# Mutating a minibinder against a TfoX N-terminal domain-containing protein

Target, a TfoX N-terminal domain-containing protein from Actinomycetes: MYWGPARRVPAARAGRDPDSPAEEPEMTAAREALADRVRAALPADRPVREVSMFGGLSFMVAGSMVVAAGRDGDLLVRTDPARHAELLDVVGAEPAVMGADRPMGPGWVRVGRDGLADDAQLAFWVQVGLDHLDHGRSRPAG

Starting minibinder, 69 residues: PLPEEFEEFLFVLEQMFDDPPYSDETYIKIGEEAFREFAEENGLDEDDSEEYEEFKRRLRRWLRRFLAR

Predicted structure:
């Protein structure tokens, strides 16, 4: 039974042969490097919960996903739908897809590595996700 | 009761389903694809597990409630 990410690091990498030398370790390292950058870009005084799923790492703030670090070093960003067209003009931004090619709609943007090359670019996207969270209306009870 | 990992799975899935313009059929397909990946990551054997089928039924029930809102 699962008690951790059993599939992430197979214990028996026999022979130390690269089984996909440039791809599998590089993709895992790309996600971890991006995740470190996201942690540094998030406000230190806001509680953040990290949830690993679909090979990515989602950053949850106040019970909502703000961004997720993907295995390829790309970033999934939760956005206000009204900003979708403007955000797609930013370098590296594309409409987000789920799985092979299912569009996620105008509340989501995927940002490739060329849109995350420096920390200012990453901070911009993290702030976009935080702006959506802060503009999200608290729902009245009842 | 659901294990903590499955509850986290449903929570993330709900967040990702918040805005997409999918048909009911597409939501079901995505949910089942996501569950298959969850099962592999958590060592649930599709071929040999009453536990796998139990969680799959819980996912399907959750999807029906999600789609009915």
């Amino acid at each position: 039974m699962y008690w951790g990410p059993a599939r992430r690091v197979p214990a028996a990498r026999a022979g130390r042969d690269p089984d996909s030398p440039a791809e599998e370790p590089e993709m895992t390292a790309a996600r971890e490097a991006l995740a470190d950058r996201v942690r540094a870009a998030l406000p230190a005084d806001r509680p953040v919960r990290e949830v690993s799923m679909f090979g990515g790492l989602s950053f949850m703030v106040a019970g909502s996903m703000v961004v997720a670090a993907g295995r390829d070093g790309d970033l999934l960003v939760r956005t206000d739908p009204a900003r979708h067209a403007e955000l797609l003009d930013v370098v590296g931004a594309e409409p987000a897809v789920m799985g092979a090619d299912r569009p996620m709609g105008p509340g989501w943007v995927r940002v490739g590595r060329d849109g995350l090359a420096d920390d200012a670019q990453l901070a911009f996207w993290v702030q976009v996700g935080l702006d959506h969270l802060d503009h999200g209306r608290s729902r009245p009870a009842g | 009761p659901l294990p903590e990992e499955f509850e986290e799975f449903l929570f993330v899935l709900e967040q990702m389903f918040d805005d997409p313009p999918y048909s009911d059929e597409t939501y079901i397909k995505i949910g089942e694809e996501a569950f298959r990946e969850f099962a592999e990551e958590n060592g649930l054997d599709e071929d040999d597990s009453e536990e796998y089928e139990e969680f799959k039924r819980r996912l399907r029930r959750w999807l029906r409630r999600f789609l009915a809102r």

The site spans target strands, which carry Arg49, Val51, Met53, Met60, Met65, Arg78 and Trp108, and target loops, which carry Phe54, Gly55, Gly63, Met98 and Arg102 through Pro106. All structures and binding effects described here are computed, not measured.

Each mutant is built on and compared with the parent, the best design up to that point. The starting design has no reliably predicted placement on the target. Residues below belong to the binder unless identified as the target's.

## p.Pro20Ala

In simulations of the complex, the p.Pro20Ala mutant is predicted to bind more favorably than the parent. The binder now has a defined pose, although Ala20, in the loop after helix 1, only grazes target Met104. So faint a contact hardly explains the gain; removing the proline ring may instead free the backbone to fit the site. The mutation is kept.

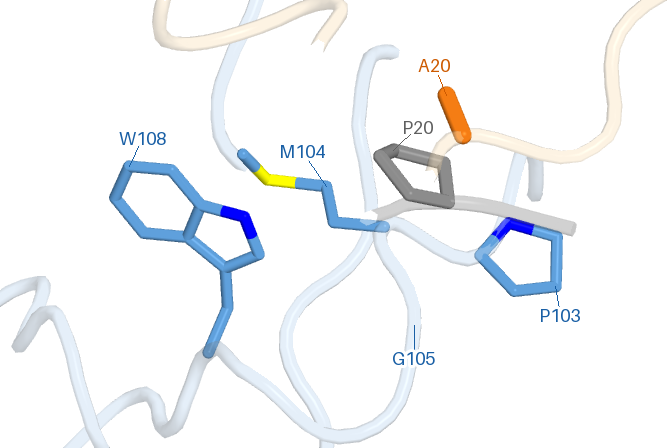
Close-up of p.Pro20Ala, with the old side chain gray, the new one orange, and target Pro103, Met104, Gly105 and Trp108 blue. Only one of the repeated predictions is pictured each time, with dashes for its possible hydrogen bonds; the text goes by what most predictions agree on, which may be fewer bonds.

## p.Asp18Glu and p.Asp19Gly

The mutant with p.Asp18Glu and p.Asp19Gly is predicted to bind about as well as the parent. In the loop, Asp18 forms a salt bridge with target Arg78, whereas the longer Glu18 only brushes target Arg78 and Trp108. Position 19 is peripheral either way. A new hydrogen bond from Gln15 to target Arg78 may offset the lost bridge. The parent stays.

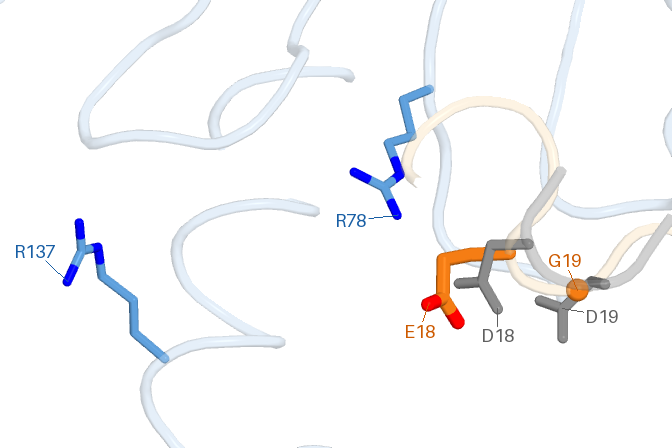
The mutations p.Asp18Glu and p.Asp19Gly with target Arg78 and Arg137.

## p.Met16Trp, p.Ile30Leu and p.Leu44Ile

With p.Met16Trp, p.Ile30Leu and p.Leu44Ile, the prediction is a better binder than the parent. On helix 1, Met16 lies against target Phe54, Met65, Met98 and Met104. The larger Trp16 keeps these partners, adds target Met53, Ala68 and Leu76, and hydrogen-bonds to target Ser58. On helix 2, Leu30 adds target Phe54 to its neighbors, while Glu37 stops packing there. Loop position 44 has no lasting contact either way.

Fuller coverage of this hydrophobic patch plausibly helps, as may a new backbone hydrogen bond between Asp18 and target Trp108, but no single mutation can be credited. All three carry forward.

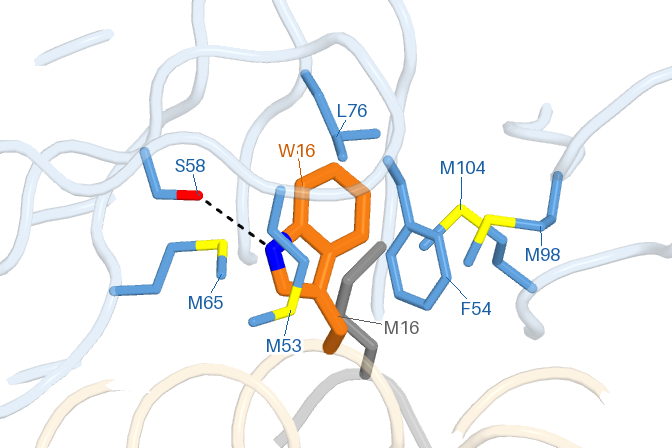
The mutation p.Met16Trp with target Met53, Phe54, Ser58, Met65, Leu76, Met98 and Met104.

## p.Val12Phe and p.Tyr22Phe

Placed in the parent, p.Val12Phe and p.Tyr22Phe seem unfavorable to modelled binding. On helix 1, Phe12 meets the same target residues as valine, Val51, Met53 and Met60, so its bulk wins no new partner. In the loop, Phe22 lacks tyrosine's hydroxyl and loses the hydrogen bond to the backbone of target Pro103. Either crowding or that missing bond could be responsible. Both mutations are dropped.

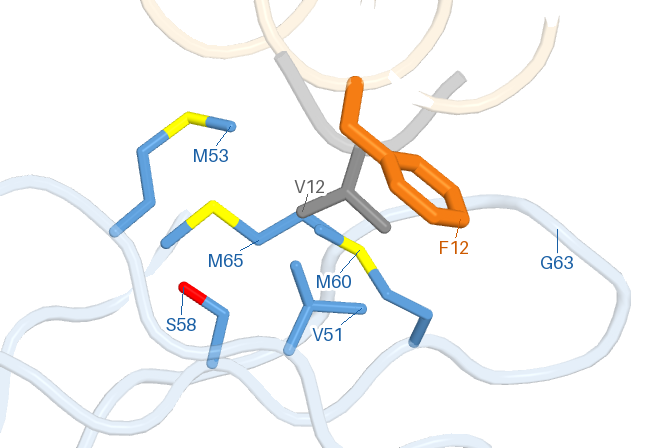
The mutation p.Val12Phe with target residues including Val51, Met53 and Met60.

## p.Val12Thr and p.Asp19Gly

With p.Val12Thr and p.Asp19Gly, predicted binding goes up. Thr12, branched like valine but more polar, stays against target Val51 and Met53 and lets go of target Met60. Gly19 merely skims target Met104 and Gly105. Gln15 gains a hydrogen bond to target Arg78, as in the earlier Gly19 mutant, so a more flexible loop may help it settle there. The two effects are not separated, and both mutations are kept.

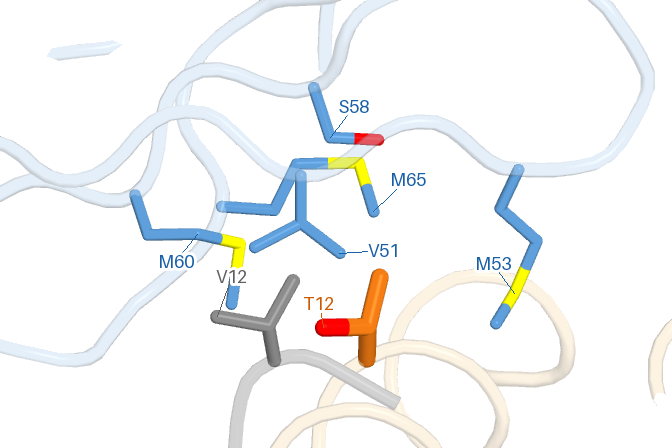
The mutation p.Val12Thr with target Val51, Met53, Ser58, Met60 and Met65.

## p.Trp16Ile

In simulations, the p.Trp16Ile mutant is predicted to bind less favorably than the parent. Isoleucine still reaches target Met53, Phe54 and Met65, but gives up target Ala68, Leu76, Met98 and Met104, along with the hydrogen bond to target Ser58. In this parent, nothing appears to make up for the smaller footprint. Trp16 stays.

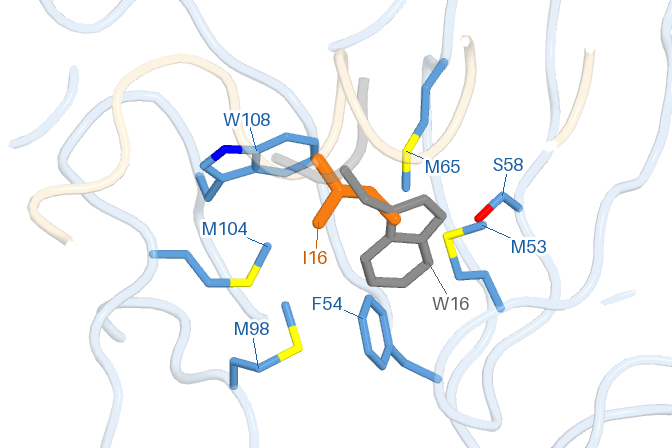
The mutation p.Trp16Ile with target residues including Met53, Phe54, Ser58 and Met65.

## p.Glu8Leu and p.Pro21Val

The mutant with p.Glu8Leu and p.Pro21Val is expected to bind more avidly than the parent. On helix 1, Glu8 forms a salt bridge with target Arg49. Leu8 instead rests against target Arg49 and Val51, and Glu5, a turn away, takes over the bridge. The helix thus seems to gain nonpolar packing without losing its charge pair. Loop residue Val21 loses proline's faint contacts, though a backbone effect remains possible. Both mutations carry forward.

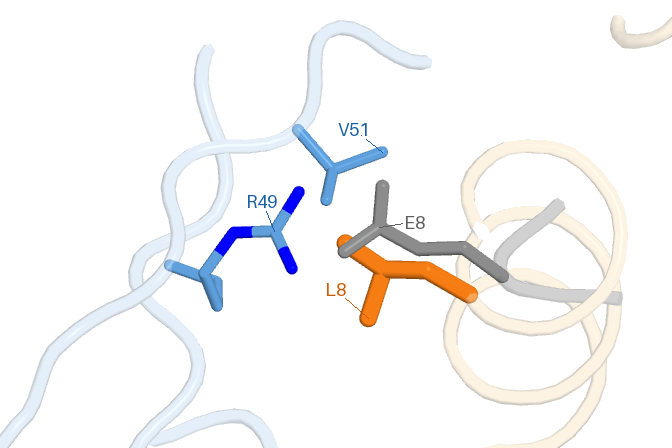
The mutation p.Glu8Leu with target Arg49 and Val51.

## p.Gln15Trp and p.Leu30Thr

With p.Gln15Trp and p.Leu30Thr, the prediction is a far poorer binder than the parent. No dependable pose emerges, so only the old contacts offer clues. Gln15 hydrogen-bonds to target Arg78 and the backbone of target Met65, an arrangement a bulky indole is unlikely to reproduce. Leu30 covers target Met1, Phe54 and Met98, which probably suit a small polar threonine less well. Neither mutation is kept.

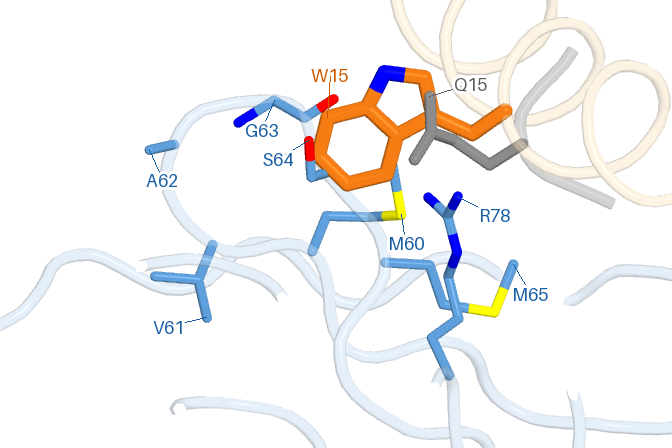
The p.Gln15Trp mutant laid onto the parent's pose, with target residues including Gly63, Ser64, Met65 and Arg78.

## p.Glu5Met and p.Glu37Arg

Together, p.Glu5Met and p.Glu37Arg seem strongly unfavorable to computed binding. The binder can no longer be placed reliably. Methionine cannot replace the salt bridge from Glu5 to target Arg49. On helix 2, Glu37 lies against target Met53 and hydrogen-bonds to the backbone of target Phe54, and arginine replaces that acceptor with a longer, positive donor. Either loss could matter, and the parent stays.

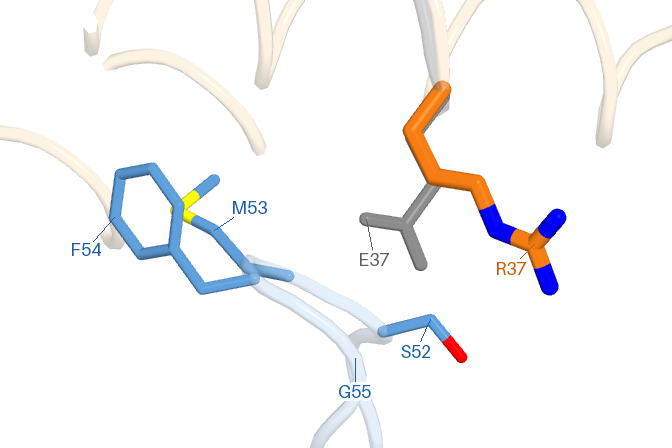
The p.Glu37Arg mutant laid onto the parent's pose, with target Ser52, Met53, Phe54 and Gly55.

## p.Lys29Val and p.Glu41Ala

With p.Lys29Val and p.Glu41Ala, predicted binding goes down sharply. Both sit on helix 2, where position 29 has no stable contact before or after. Ala41 loses glutamate's hydrogen bond to target Ser52, the pose shifts, and Trp16 parts from target Trp3 and Ala68. The lost bond may contribute, as may valine's low helix propensity. Both mutations are dropped.

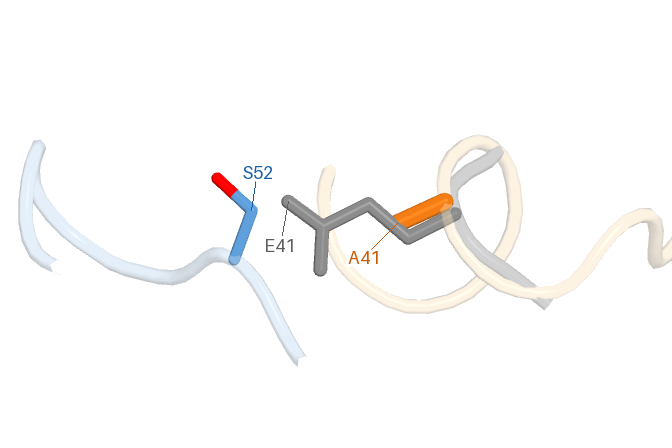
The mutation p.Glu41Ala with target Ser52, the parent laid onto the new pose.

## p.Lys29Glu

In simulations, the p.Lys29Glu mutant is predicted to bind about as favorably as the parent. Unlike lysine, Glu29 forms a salt bridge with target Arg102, and Gln15 and Tyr22 gain hydrogen bonds to the target backbone. These additions do not explain the flat result; an exposed charge pair may barely repay the cost of shedding water. Lys29 stays.

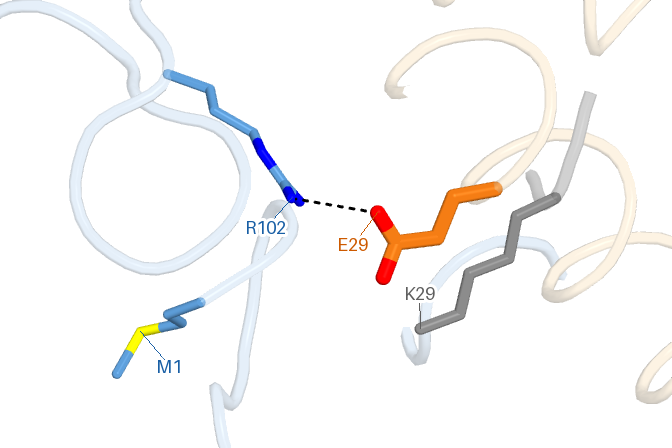
The mutation p.Lys29Glu with target Met1 and Arg102.

## p.Asp18Glu

The p.Asp18Glu mutant is expected to bind less avidly than the parent. Glu18 retains the salt bridge with target Arg78 and the backbone hydrogen bond to target Trp108, but no longer nestles against the arginine. The shorter aspartate probably fits more snugly. In the earlier, neutral pairing, p.Asp19Gly may have masked this cost. Asp18 stays.

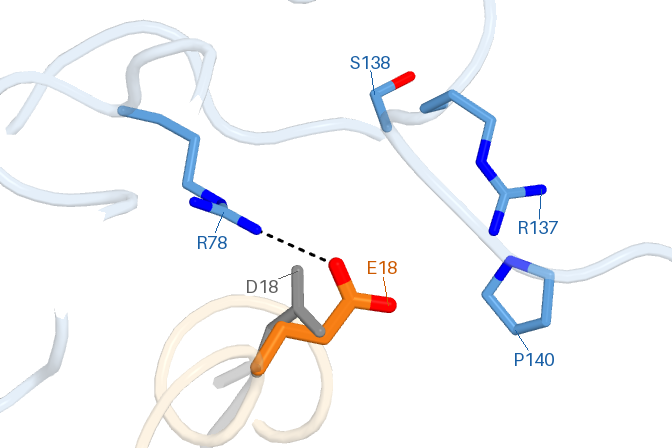
The mutation p.Asp18Glu with target Arg78, Arg137, Ser138 and Pro140.

## p.Phe11Ile and p.Trp16Ile

With p.Phe11Ile and p.Trp16Ile, the prediction is a better binder than the parent. On helix 1, Phe11 has no lasting contact, while Ile11 grazes target Met60 and Gly63. Ile16 again covers only target Met53, Phe54 and Met65. Between them, Gln15 gains a hydrogen bond to the backbone of target Gly63 and moves its packing from target Met65 to target Arg78.

Since p.Trp16Ile alone is predicted to hurt an earlier parent, its effect seems to depend on context. The two smaller side chains may let the helix seat differently, though the contacts do not settle this. Both mutations are kept.

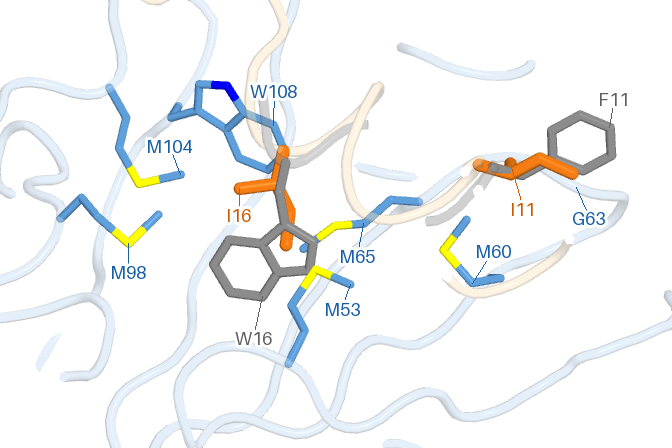
The mutations p.Trp16Ile and p.Phe11Ile with target residues including Met53, Met60, Gly63 and Met65.

## p.Leu13Tyr, p.Gln15Asp and p.Tyr22Glu

Placed in the parent, p.Leu13Tyr, p.Gln15Asp and p.Tyr22Glu seem highly unfavorable to modelled binding. On helix 1, Tyr13 keeps target Phe54 but loses target Met53. Asp15 and Glu22 form salt bridges with target Arg78 and Arg102 respectively, yet forfeit the hydrogen bonds to the target backbone. The pose shifts, and Leu8 and Thr12 leave target Val51. New charge pairs apparently cannot replace the lost fit. None is kept.

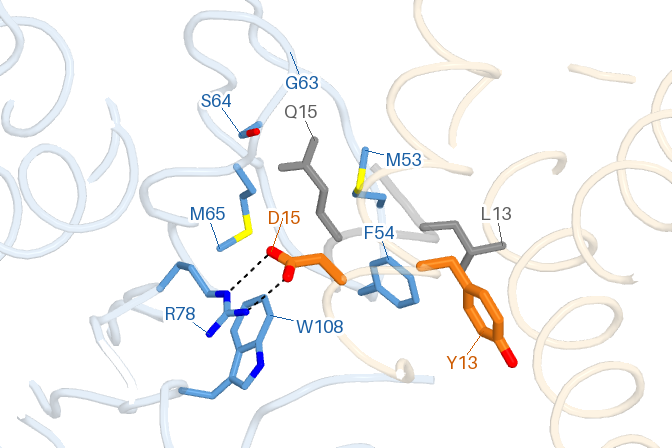
The mutations p.Gln15Asp and p.Leu13Tyr with target residues including Met53, Phe54, Arg78 and Trp108.

## p.Tyr22Arg

With p.Tyr22Arg, computed binding falls steeply. Tyr22 lays its ring against target Arg102 and Pro103 and hydrogen-bonds to the latter's backbone. Arg22 holds no stable contact, perhaps repelled by the target arginine, and Ile16 loses target Phe54. A new salt bridge from Asp24 to target Arg102 does not rescue the mutant. This single mutation points directly to the value of Tyr22, which stays.

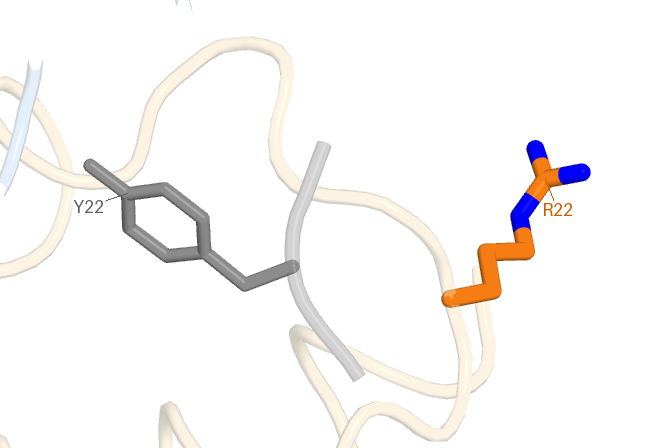
The mutation p.Tyr22Arg, the parent laid onto the new pose, with no target residue near enough to draw.

## p.Phe9Met and p.Gln15Leu

In simulations, the mutant with p.Phe9Met and p.Gln15Leu is predicted to bind far less favorably than the parent. Its placement is uncertain. In the parent, Phe9 on helix 1 rests on target Met53, and Gln15 hydrogen-bonds to target Gly63, Met65 and Arg78. Leucine is close to glutamine in size but lacks its amide, a plausible cause, although losing the ring at position 9 may also count. Both mutations are dropped.

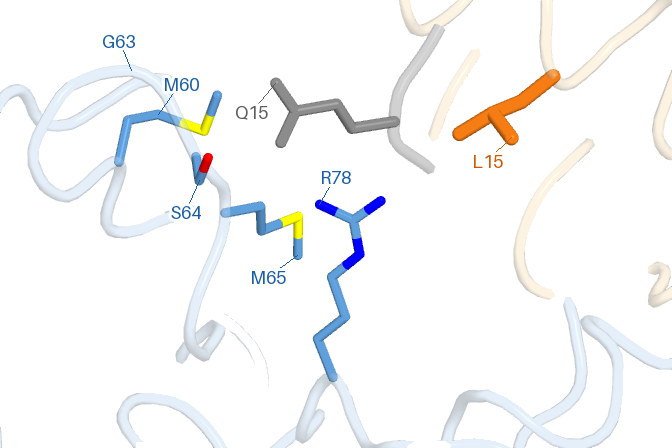
The p.Gln15Leu mutant laid onto the parent's pose, with target Met60, Gly63, Ser64, Met65 and Arg78.

## p.Ala34Pro and p.Glu37Asp

The mutant with p.Ala34Pro and p.Glu37Asp is predicted to bind far less avidly than the parent. It finds no trustworthy pose. In the parent, Ala34 fits against target Met53 and Phe54, and Glu37 hydrogen-bonds to the backbone of target Phe54 and Gly55. Proline may kink helix 2, and aspartate may be too short for those bonds. The parent stays.

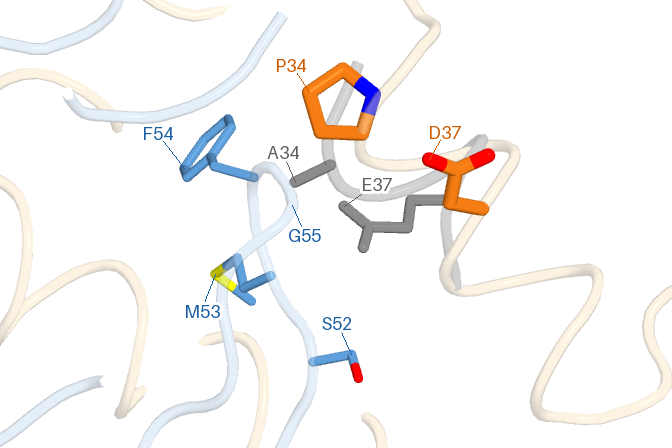
The mutant with p.Glu37Asp and p.Ala34Pro laid onto the parent's pose, with target Ser52, Met53, Phe54 and Gly55.

## The final design and what the target favors

The best design overall is the mutant that adds p.Phe11Ile and p.Trp16Ile: PLPEEFELFLITLEQIFDGAVYSDETYIKLGEEAFREFAEENGIDEDDSEEYEEFKRRLRRWLRRFLAR

Relative to the start, it carries p.Glu8Leu, p.Phe11Ile, p.Val12Thr, p.Met16Ile, p.Asp19Gly, p.Pro20Ala, p.Pro21Val, p.Ile30Leu and p.Leu44Ile. It is predicted to bind far better, with a confidently modelled interface.

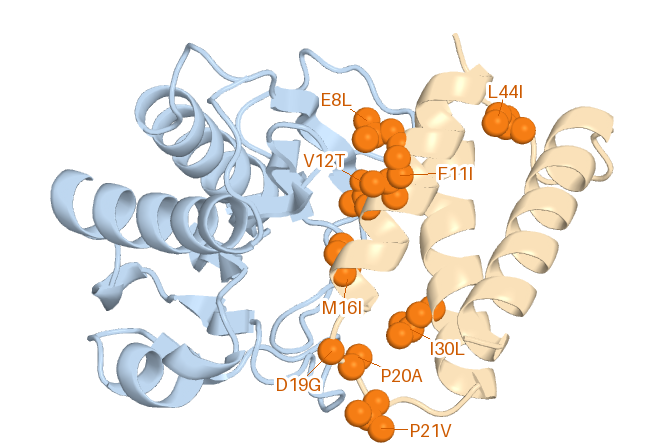
The final complex, with the target pale blue, the binder pale orange and side chains that differ from the start as orange spheres.

The predictions favor a nonpolar face over target Val51, Met53, Phe54 and Met65, built from Leu8, Phe9, Leu13, Ile16, Leu30 and Ala34, with a compact residue such as threonine at position 12. Position 16 suits a hydrophobic side chain whose best size depends on the surrounding sequence.

Around that face, they favor well-fitted polar groups: Gln15 and Glu37 for the target backbone, Tyr22 against target Arg102 and Pro103, an acid at position 5 for target Arg49, and the short Asp18 for target Arg78. In the loop, alanine is preferred to proline at position 20.

They argue against replacing Tyr22 or lengthening Asp18. On the evidence of combined mutations only, they also discourage replacing Gln15, Glu37 or Glu41, enlarging position 12, or putting proline in helix 2. An extra salt bridge to target Arg102 brings no predicted gain in any of these mutants, and appears a poor trade for packing and hydrogen bonds to the target backbone.